# Side-chain changes in a minibinder against an arginine-rich face of ribonuclease P protein

A surface crowded with arginines poses a mixed chemical problem: each side chain offers a positive charge, hydrogen-bond donors and a flexible aliphatic stem, and any polar group that a binder buries must give up water. The target here, the ribonuclease P protein component from Actinomycetes, presented such a surface, interspersed with exposed backbone and nonpolar residues. All structures and binding outcomes were computed, and none was measured experimentally.

Target sequence: MLSAAHRLRDGATFREAIRRGRRAGRQTLVVHLLVGEPVASQPARVGFVVSRAVGNAVIRNQVKRRLRHLAREHVSSLPGSAVLVVRALPPAANASAAELARDLERCLLRVGAEVTG

Starting 93-residue minibinder: GEEEAYDRLFDLWSPFHRAVLDEVEENGLSEDEFEDVDEALELAYLREMRRIFREAREEGLDEDEMEERFARRLERLKRRFYRYIRRAARRAQ

Each variant was made from, and compared with, the best design so far, initially this starting sequence. All changes refer to the binder and were carried forward only where stated.

## Helix 1 and the target's arginines

The first variant combined p.Tyr6Asn and p.Arg18Trp. Binder Tyr6 had rested against target Arg26 and Gln27, and binder Arg18 had hydrogen-bonded to the target backbone at Arg19 and Gly21. Predicted binding came out far weaker. No reliable pose emerged, and the two effects could not be separated.

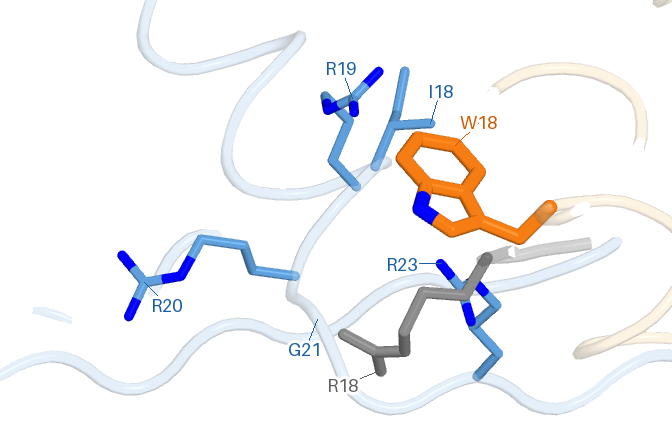
p.Arg18Trp near target Arg19, Arg20 and Gly21, with the old side chain gray, the new one orange and target residues blue. Dashes in these pictures mark polar contacts in a single prediction; the description keeps to bonds found in a majority of the models.

The change p.Asp7Trp replaced an aspartate salt-bridged to target Arg26, Arg106 and Arg110. This variant was predicted to associate far less readily and could not be placed with confidence. A bulky, neutral indole probably could not substitute for a carboxylate among three cations.

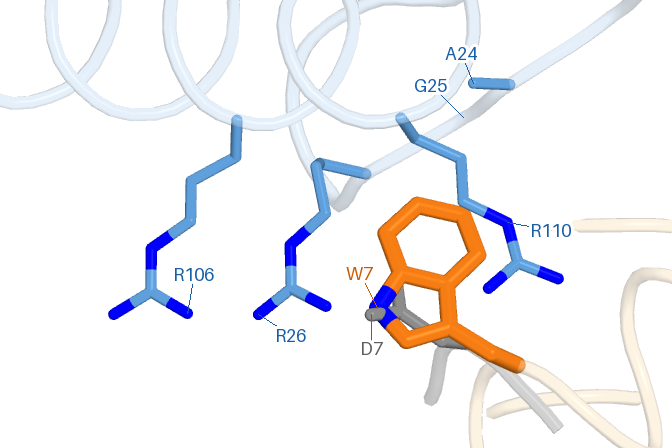
p.Asp7Trp near target Arg26, Arg106 and Arg110.

In p.Phe10Leu with p.Phe34Leu, the first ring had covered target Arg23, Ala24 and Gly25, and the second target Arg15 and Arg19. Introducing both brought a decline in modelled binding. The leucines touched only target Arg110 and Arg19, respectively, suggesting that packing was lost without adequate compensation.

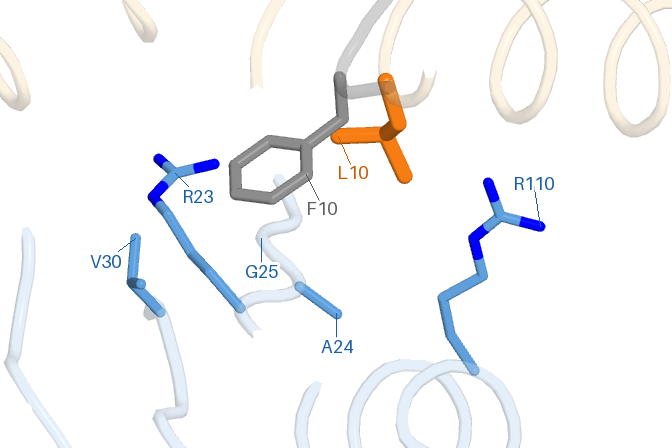
p.Phe10Leu near target Arg23, Gly25 and Arg110.

## Along helix 2

The change p.Tyr45Leu removed a tyrosine that hydrogen-bonded to the backbone of target Arg26 and contacted target Val30 and Leu89. The prediction was essentially unchanged binding. Binder Leu45 found no steady partner, so the tyrosine's contacts appeared dispensable or offset by new packing elsewhere.

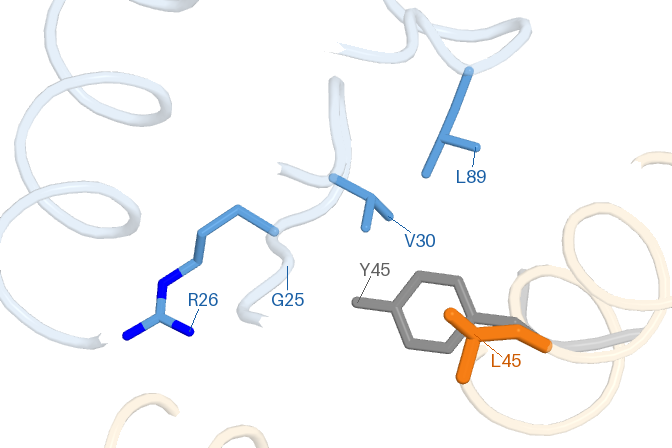
p.Tyr45Leu near target Arg26, Val30 and Leu89.

Next came p.Glu39Trp with p.Leu46Met. The glutamate had made polar contacts with target Ser51, Arg52 and Ala53, while the leucine lay against target Leu89, Pro90 and Pro91. The pair lowered predicted affinity. Tryptophan exchanged polar bonds for packing and methionine lost target Leu89, either of which could have been costly.

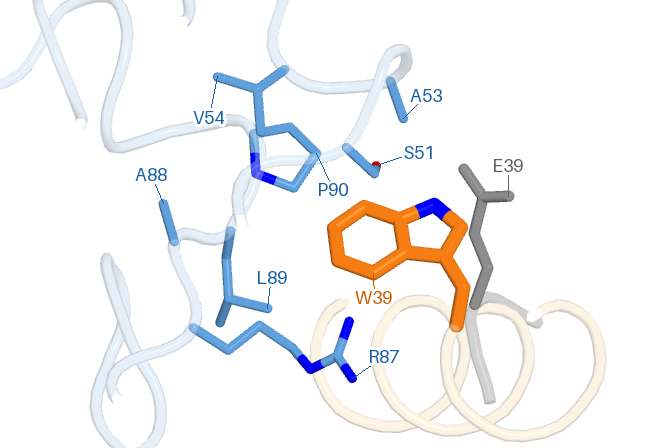
p.Glu39Trp near target Ser51, Ala53, Arg87 and Pro90.

Alone, p.Phe34Gln replaced the ring lying against target Arg15 and Arg19. It was predicted to enhance binding and was carried forward. The glutamine made no persistent contact, although binder Phe10 gained packing against target Val30, and binder Arg18 against target Arg23. These contacts did not clearly explain the gain.

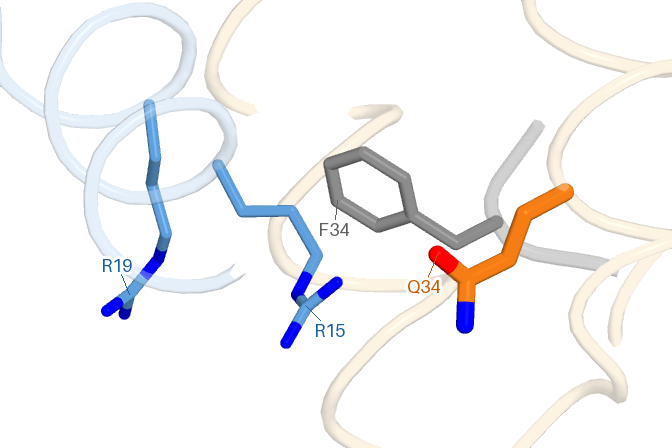
p.Phe34Gln near target Arg15 and Arg19.

## The Arg26, Arg106 and Arg110 cluster of the target

The pair p.Asp7Asn and p.His17Asn altered the aspartate bridging this cluster and a histidine that grazed target Arg23 and His32. Computed binding came out weaker than for the best design so far. Binder Asn7 hydrogen-bonded only to target Arg110. Lost charge was a likely cause, though neither change was isolated.

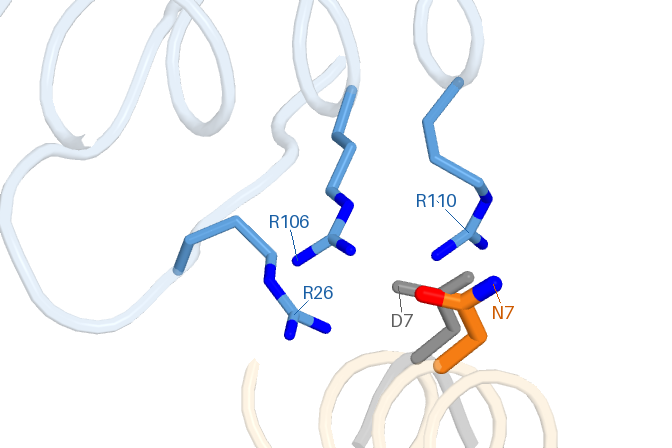
p.Asp7Asn near target Arg26, Arg106 and Arg110.

Combining p.Asp7Tyr with p.Arg18Trp replaced the same aspartate and the arginine bonded to the target backbone at Arg19 and Gly21. The variant was expected to associate far less readily. Its pose was unresolved, consistent with the earlier aromatic change at binder position 7, although both changes may have contributed.

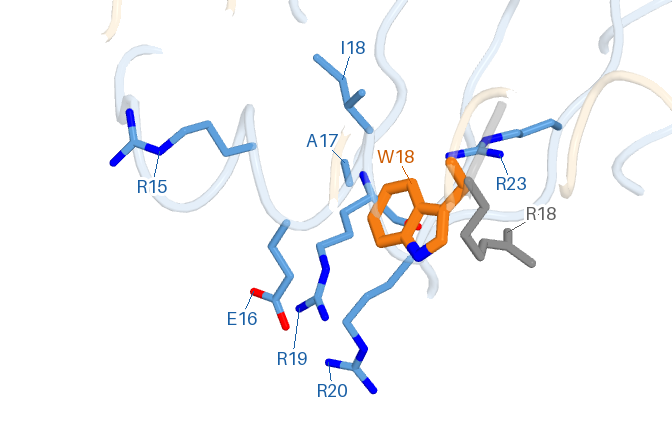
p.Arg18Trp, overlaid on the earlier design's pose, near target Arg19, Arg20 and Arg23.

## The target loop and helix around Leu89

In p.Leu21Ala with p.Leu46Phe, the first leucine had only brushed target Ile18 and Arg23, whereas the second spanned target Leu89, Pro90 and Pro91. The result was a decline in predicted binding. Like methionine, phenylalanine kept the prolines but lost target Leu89, possibly reflecting a poorer fit.

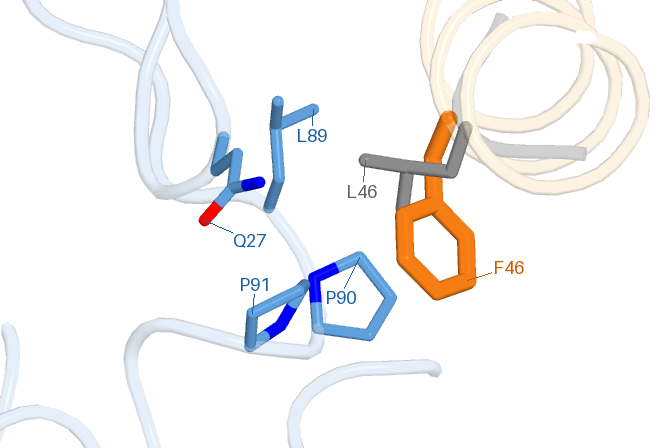
p.Leu46Phe near target Leu89, Pro90 and Pro91.

The changes p.Glu42Asp and p.Tyr45Trp affected two residues touching target Leu89. The glutamate also bonded to target Ser51 and Arg87, and the tyrosine to the target backbone at Arg26. The prediction was a large impairment. Aspartate kept the salt bridge to target Arg87, but tryptophan made little contact. Two salt bridges elsewhere disappeared, suggesting a wider disturbance.

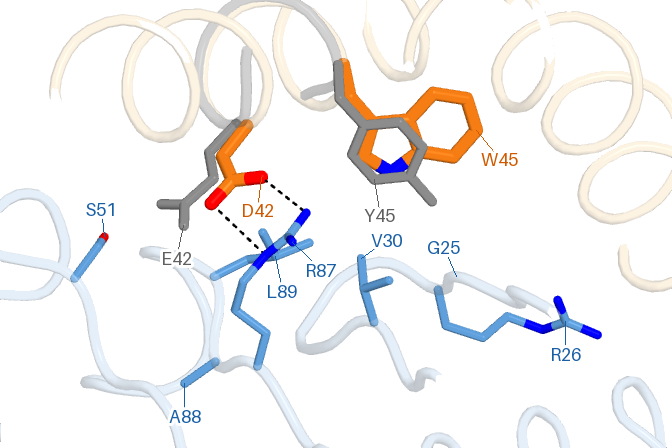
p.Glu42Asp and p.Tyr45Trp near target Arg26, Arg87 and Leu89.

Pairing p.Glu42Val with p.Leu46Ile replaced that glutamate and the leucine spanning target Leu89 to Pro91. Relative to the best design so far, this lowered computed affinity. Valine could not bridge to target Arg87, and isoleucine missed target Pro90, so both charge and shape may have mattered.

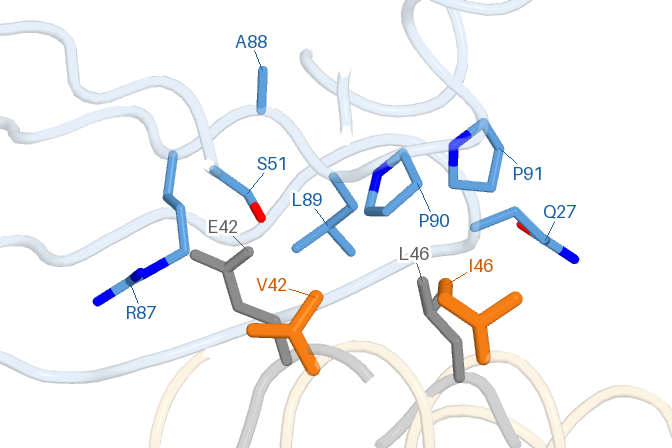
p.Leu46Ile and p.Glu42Val near target Arg87, Leu89 and Pro90.

Another variant joined p.Leu43Trp, at a leucine in marginal contact with target Ala53 and Pro90, to p.Leu46Met over target Leu89 to Pro91. It was predicted to reduce binding. Tryptophan packed against both its neighbours, but methionine again lost target Leu89, perhaps outweighing the added contact.

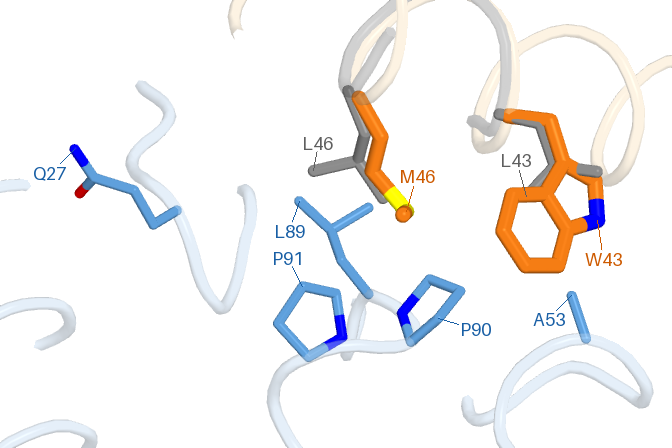
p.Leu46Met and p.Leu43Trp near target Ala53, Leu89 and Pro90.

## Polar contacts across both helices

In p.Leu21Glu with p.Tyr45Phe, the leucine had skimmed target Ile18 and Arg23, and the tyrosine had engaged the target's Arg26 backbone and Leu89. Modelled binding came out far weaker, although glutamate bridged to target Arg23 and phenylalanine retained target Leu89. Since losing the tyrosine had been tolerated earlier, the new carboxylate was the likelier, though unproven, cause.

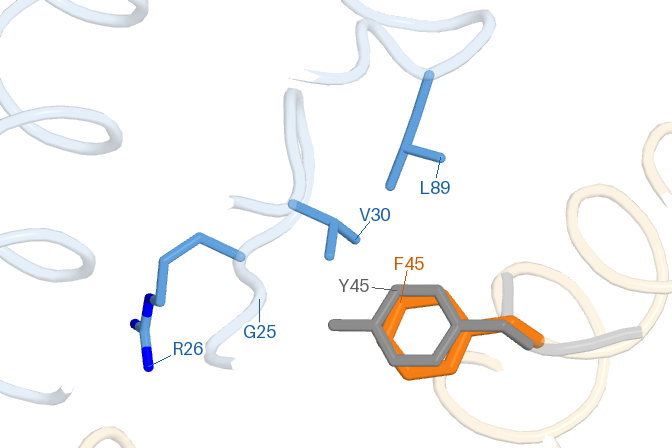
p.Tyr45Phe near target Arg26 and Leu89.

The pair p.Asp7Glu and p.Glu39Gln lengthened the aspartate in the three-arginine cluster and neutralized the partner of target Arg52. The variant was predicted to associate far less readily. Binder Glu7 bridged only to target Arg110, and binder positions 36 and 39 both lost their bridges to target Arg52. Charge placement probably mattered alongside charge itself.

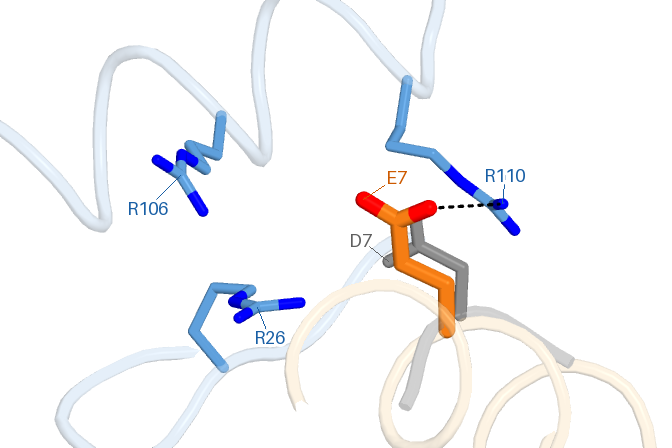
p.Asp7Glu near target Arg26, Arg106 and Arg110.

With p.Arg18Leu and p.Glu39Phe, nonpolar residues replaced the hydrogen-bond donor to the target backbone at Arg19 and Gly21 and the acid paired with target Arg52. A decline in computed binding followed. Leucine contacted target Arg19 and Arg23, and phenylalanine target Arg52 and Ala53, but this packing apparently did not repay the lost polar bonds.

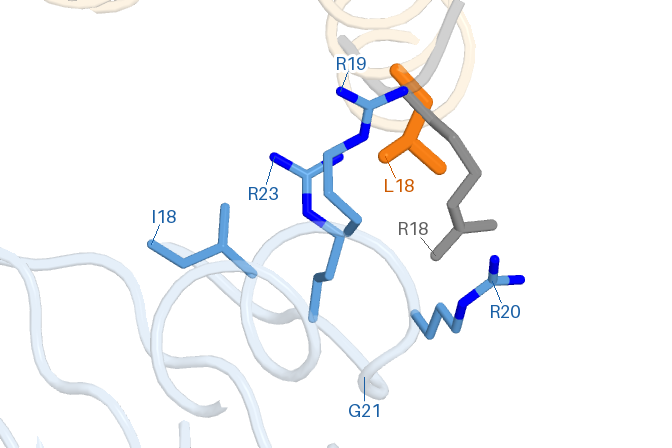
p.Arg18Leu near target Arg19, Gly21 and Arg23.

The single change p.Asp11Asn neutralized an aspartate salt-bridged to target Arg110. The prediction was impaired binding. The similarly sized asparagine still hydrogen-bonded to that arginine, which pointed to a contribution from the charge itself.

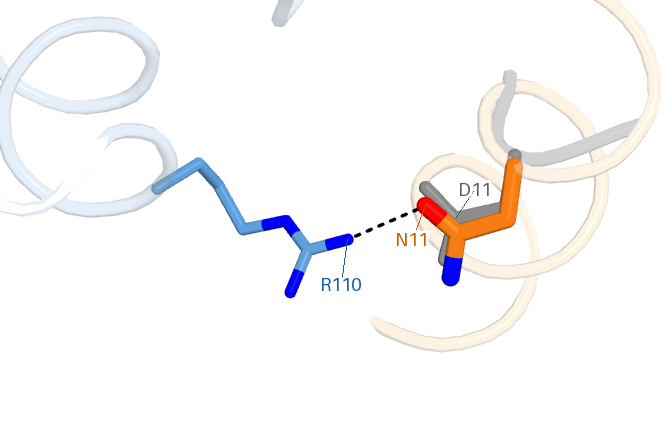
p.Asp11Asn near target Arg110.

## The target strands at Arg23 and Arg87

In p.Ser14Gln with p.His17Asn, the serine's backbone had hydrogen-bonded to target Arg23, and the histidine had lightly touched target Arg23 and His32. Together they greatly lowered predicted affinity. Glutamine lay against target Arg23 without the hydrogen bond, and asparagine scarcely reached it. Crowding was possible, but so was a cost of losing histidine.

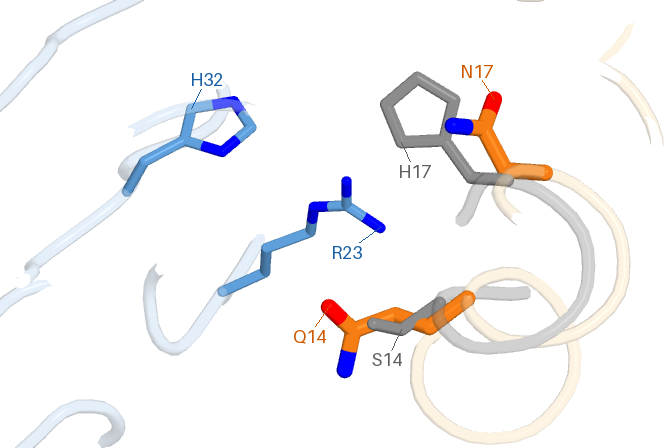
p.Ser14Gln and p.His17Asn near target Arg23 and His32.

The changes p.Phe10Asp and p.Gln34Phe replaced a ring covering target Arg23 to Gly25 and Val30, and a glutamine without a steady partner. They were predicted to enhance binding, and both were carried forward. In a shifted pose, binder Asp10 bridged target Arg23 and Arg110 and hydrogen-bonded to the target's Gly25 backbone, while binder Phe34 contacted target Arg15, Ile18 and Arg19. This design differed from the start only by p.Phe10Asp, suggesting that an acid suited that site better than a ring.

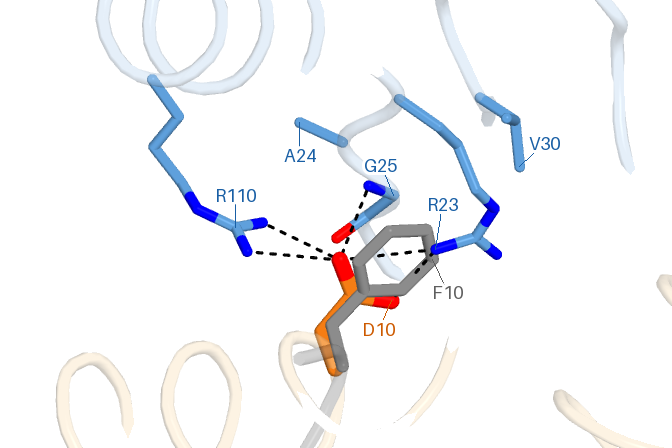
p.Phe10Asp near target Arg23, Gly25 and Arg110.

In p.Asp38Val with p.Glu42Asp, the aspartate had bridged to target Arg87 and the glutamate, in the shifted pose, to target Arg23. Against the best design so far, the pair raised predicted affinity and was retained. Binder Val38 lay against target Arg87, while binder Asp42 took over the bridge to it and touched target Leu89. This division of packing and charge pairing may have helped, but neither change was tested alone.

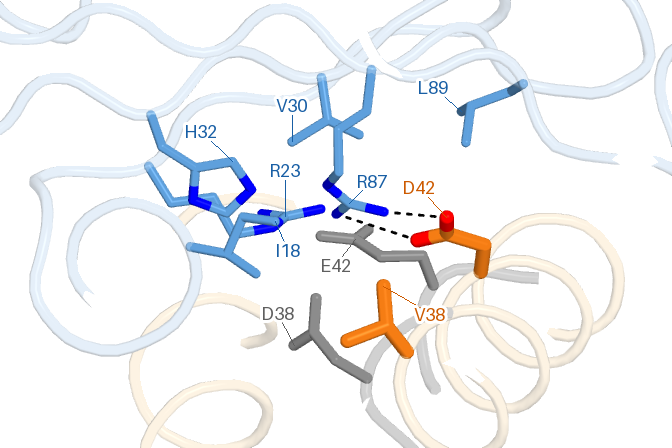
p.Glu42Asp and p.Asp38Val near target Arg23, Arg87 and Leu89.

## The interface as a whole

The best design overall carried p.Phe10Asp, p.Asp38Val and p.Glu42Asp. Its interface was modelled with confidence, and its predicted binding was far stronger than that of the start.

Final sequence: GEEEAYDRLDDLWSPFHRAVLDEVEENGLSEDEFEDVVEALDLAYLREMRRIFREAREEGLDEDEMEERFARRLERLKRRFYRYIRRAARRAQ

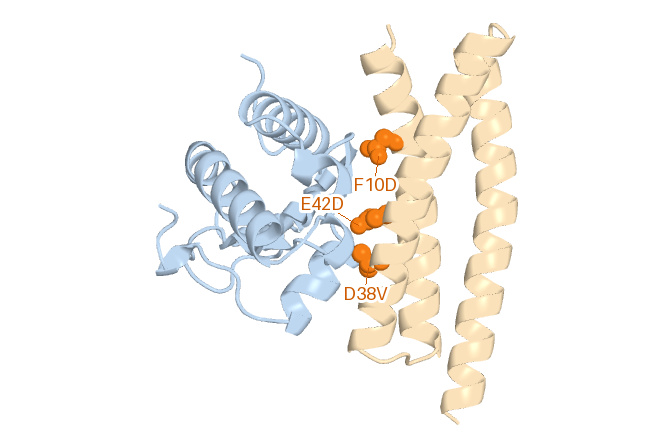
The final complex, with the target pale blue, the binder pale orange and side chains differing from the start as orange spheres.

The predictions favored aspartates at binder positions 7, 10 and 11, which together engaged target Arg23, Arg26, Arg106 and Arg110. On helix 2, they favored binder Val38 with Asp42 around target Arg87, and binder Leu46 across target Leu89, Pro90 and Pro91. Binder Tyr6, Ser14, His17, Leu21 and Phe34 supplied further packing or hydrogen bonds, although their individual value was unresolved, and position 45 tolerated leucine.

The predictions disfavored aromatic bulk at binder position 7 and loss of charge at position 11. Variants replacing binder Arg18, Glu39 or Leu46 also fared worse, though always with a second change, and Glu39 had no steady contact in the final model. An added salt bridge was no guarantee, as the variant with binder Glu21 showed. The favored pattern was short acids placed to meet particular arginines, flanked by closely fitting nonpolar side chains.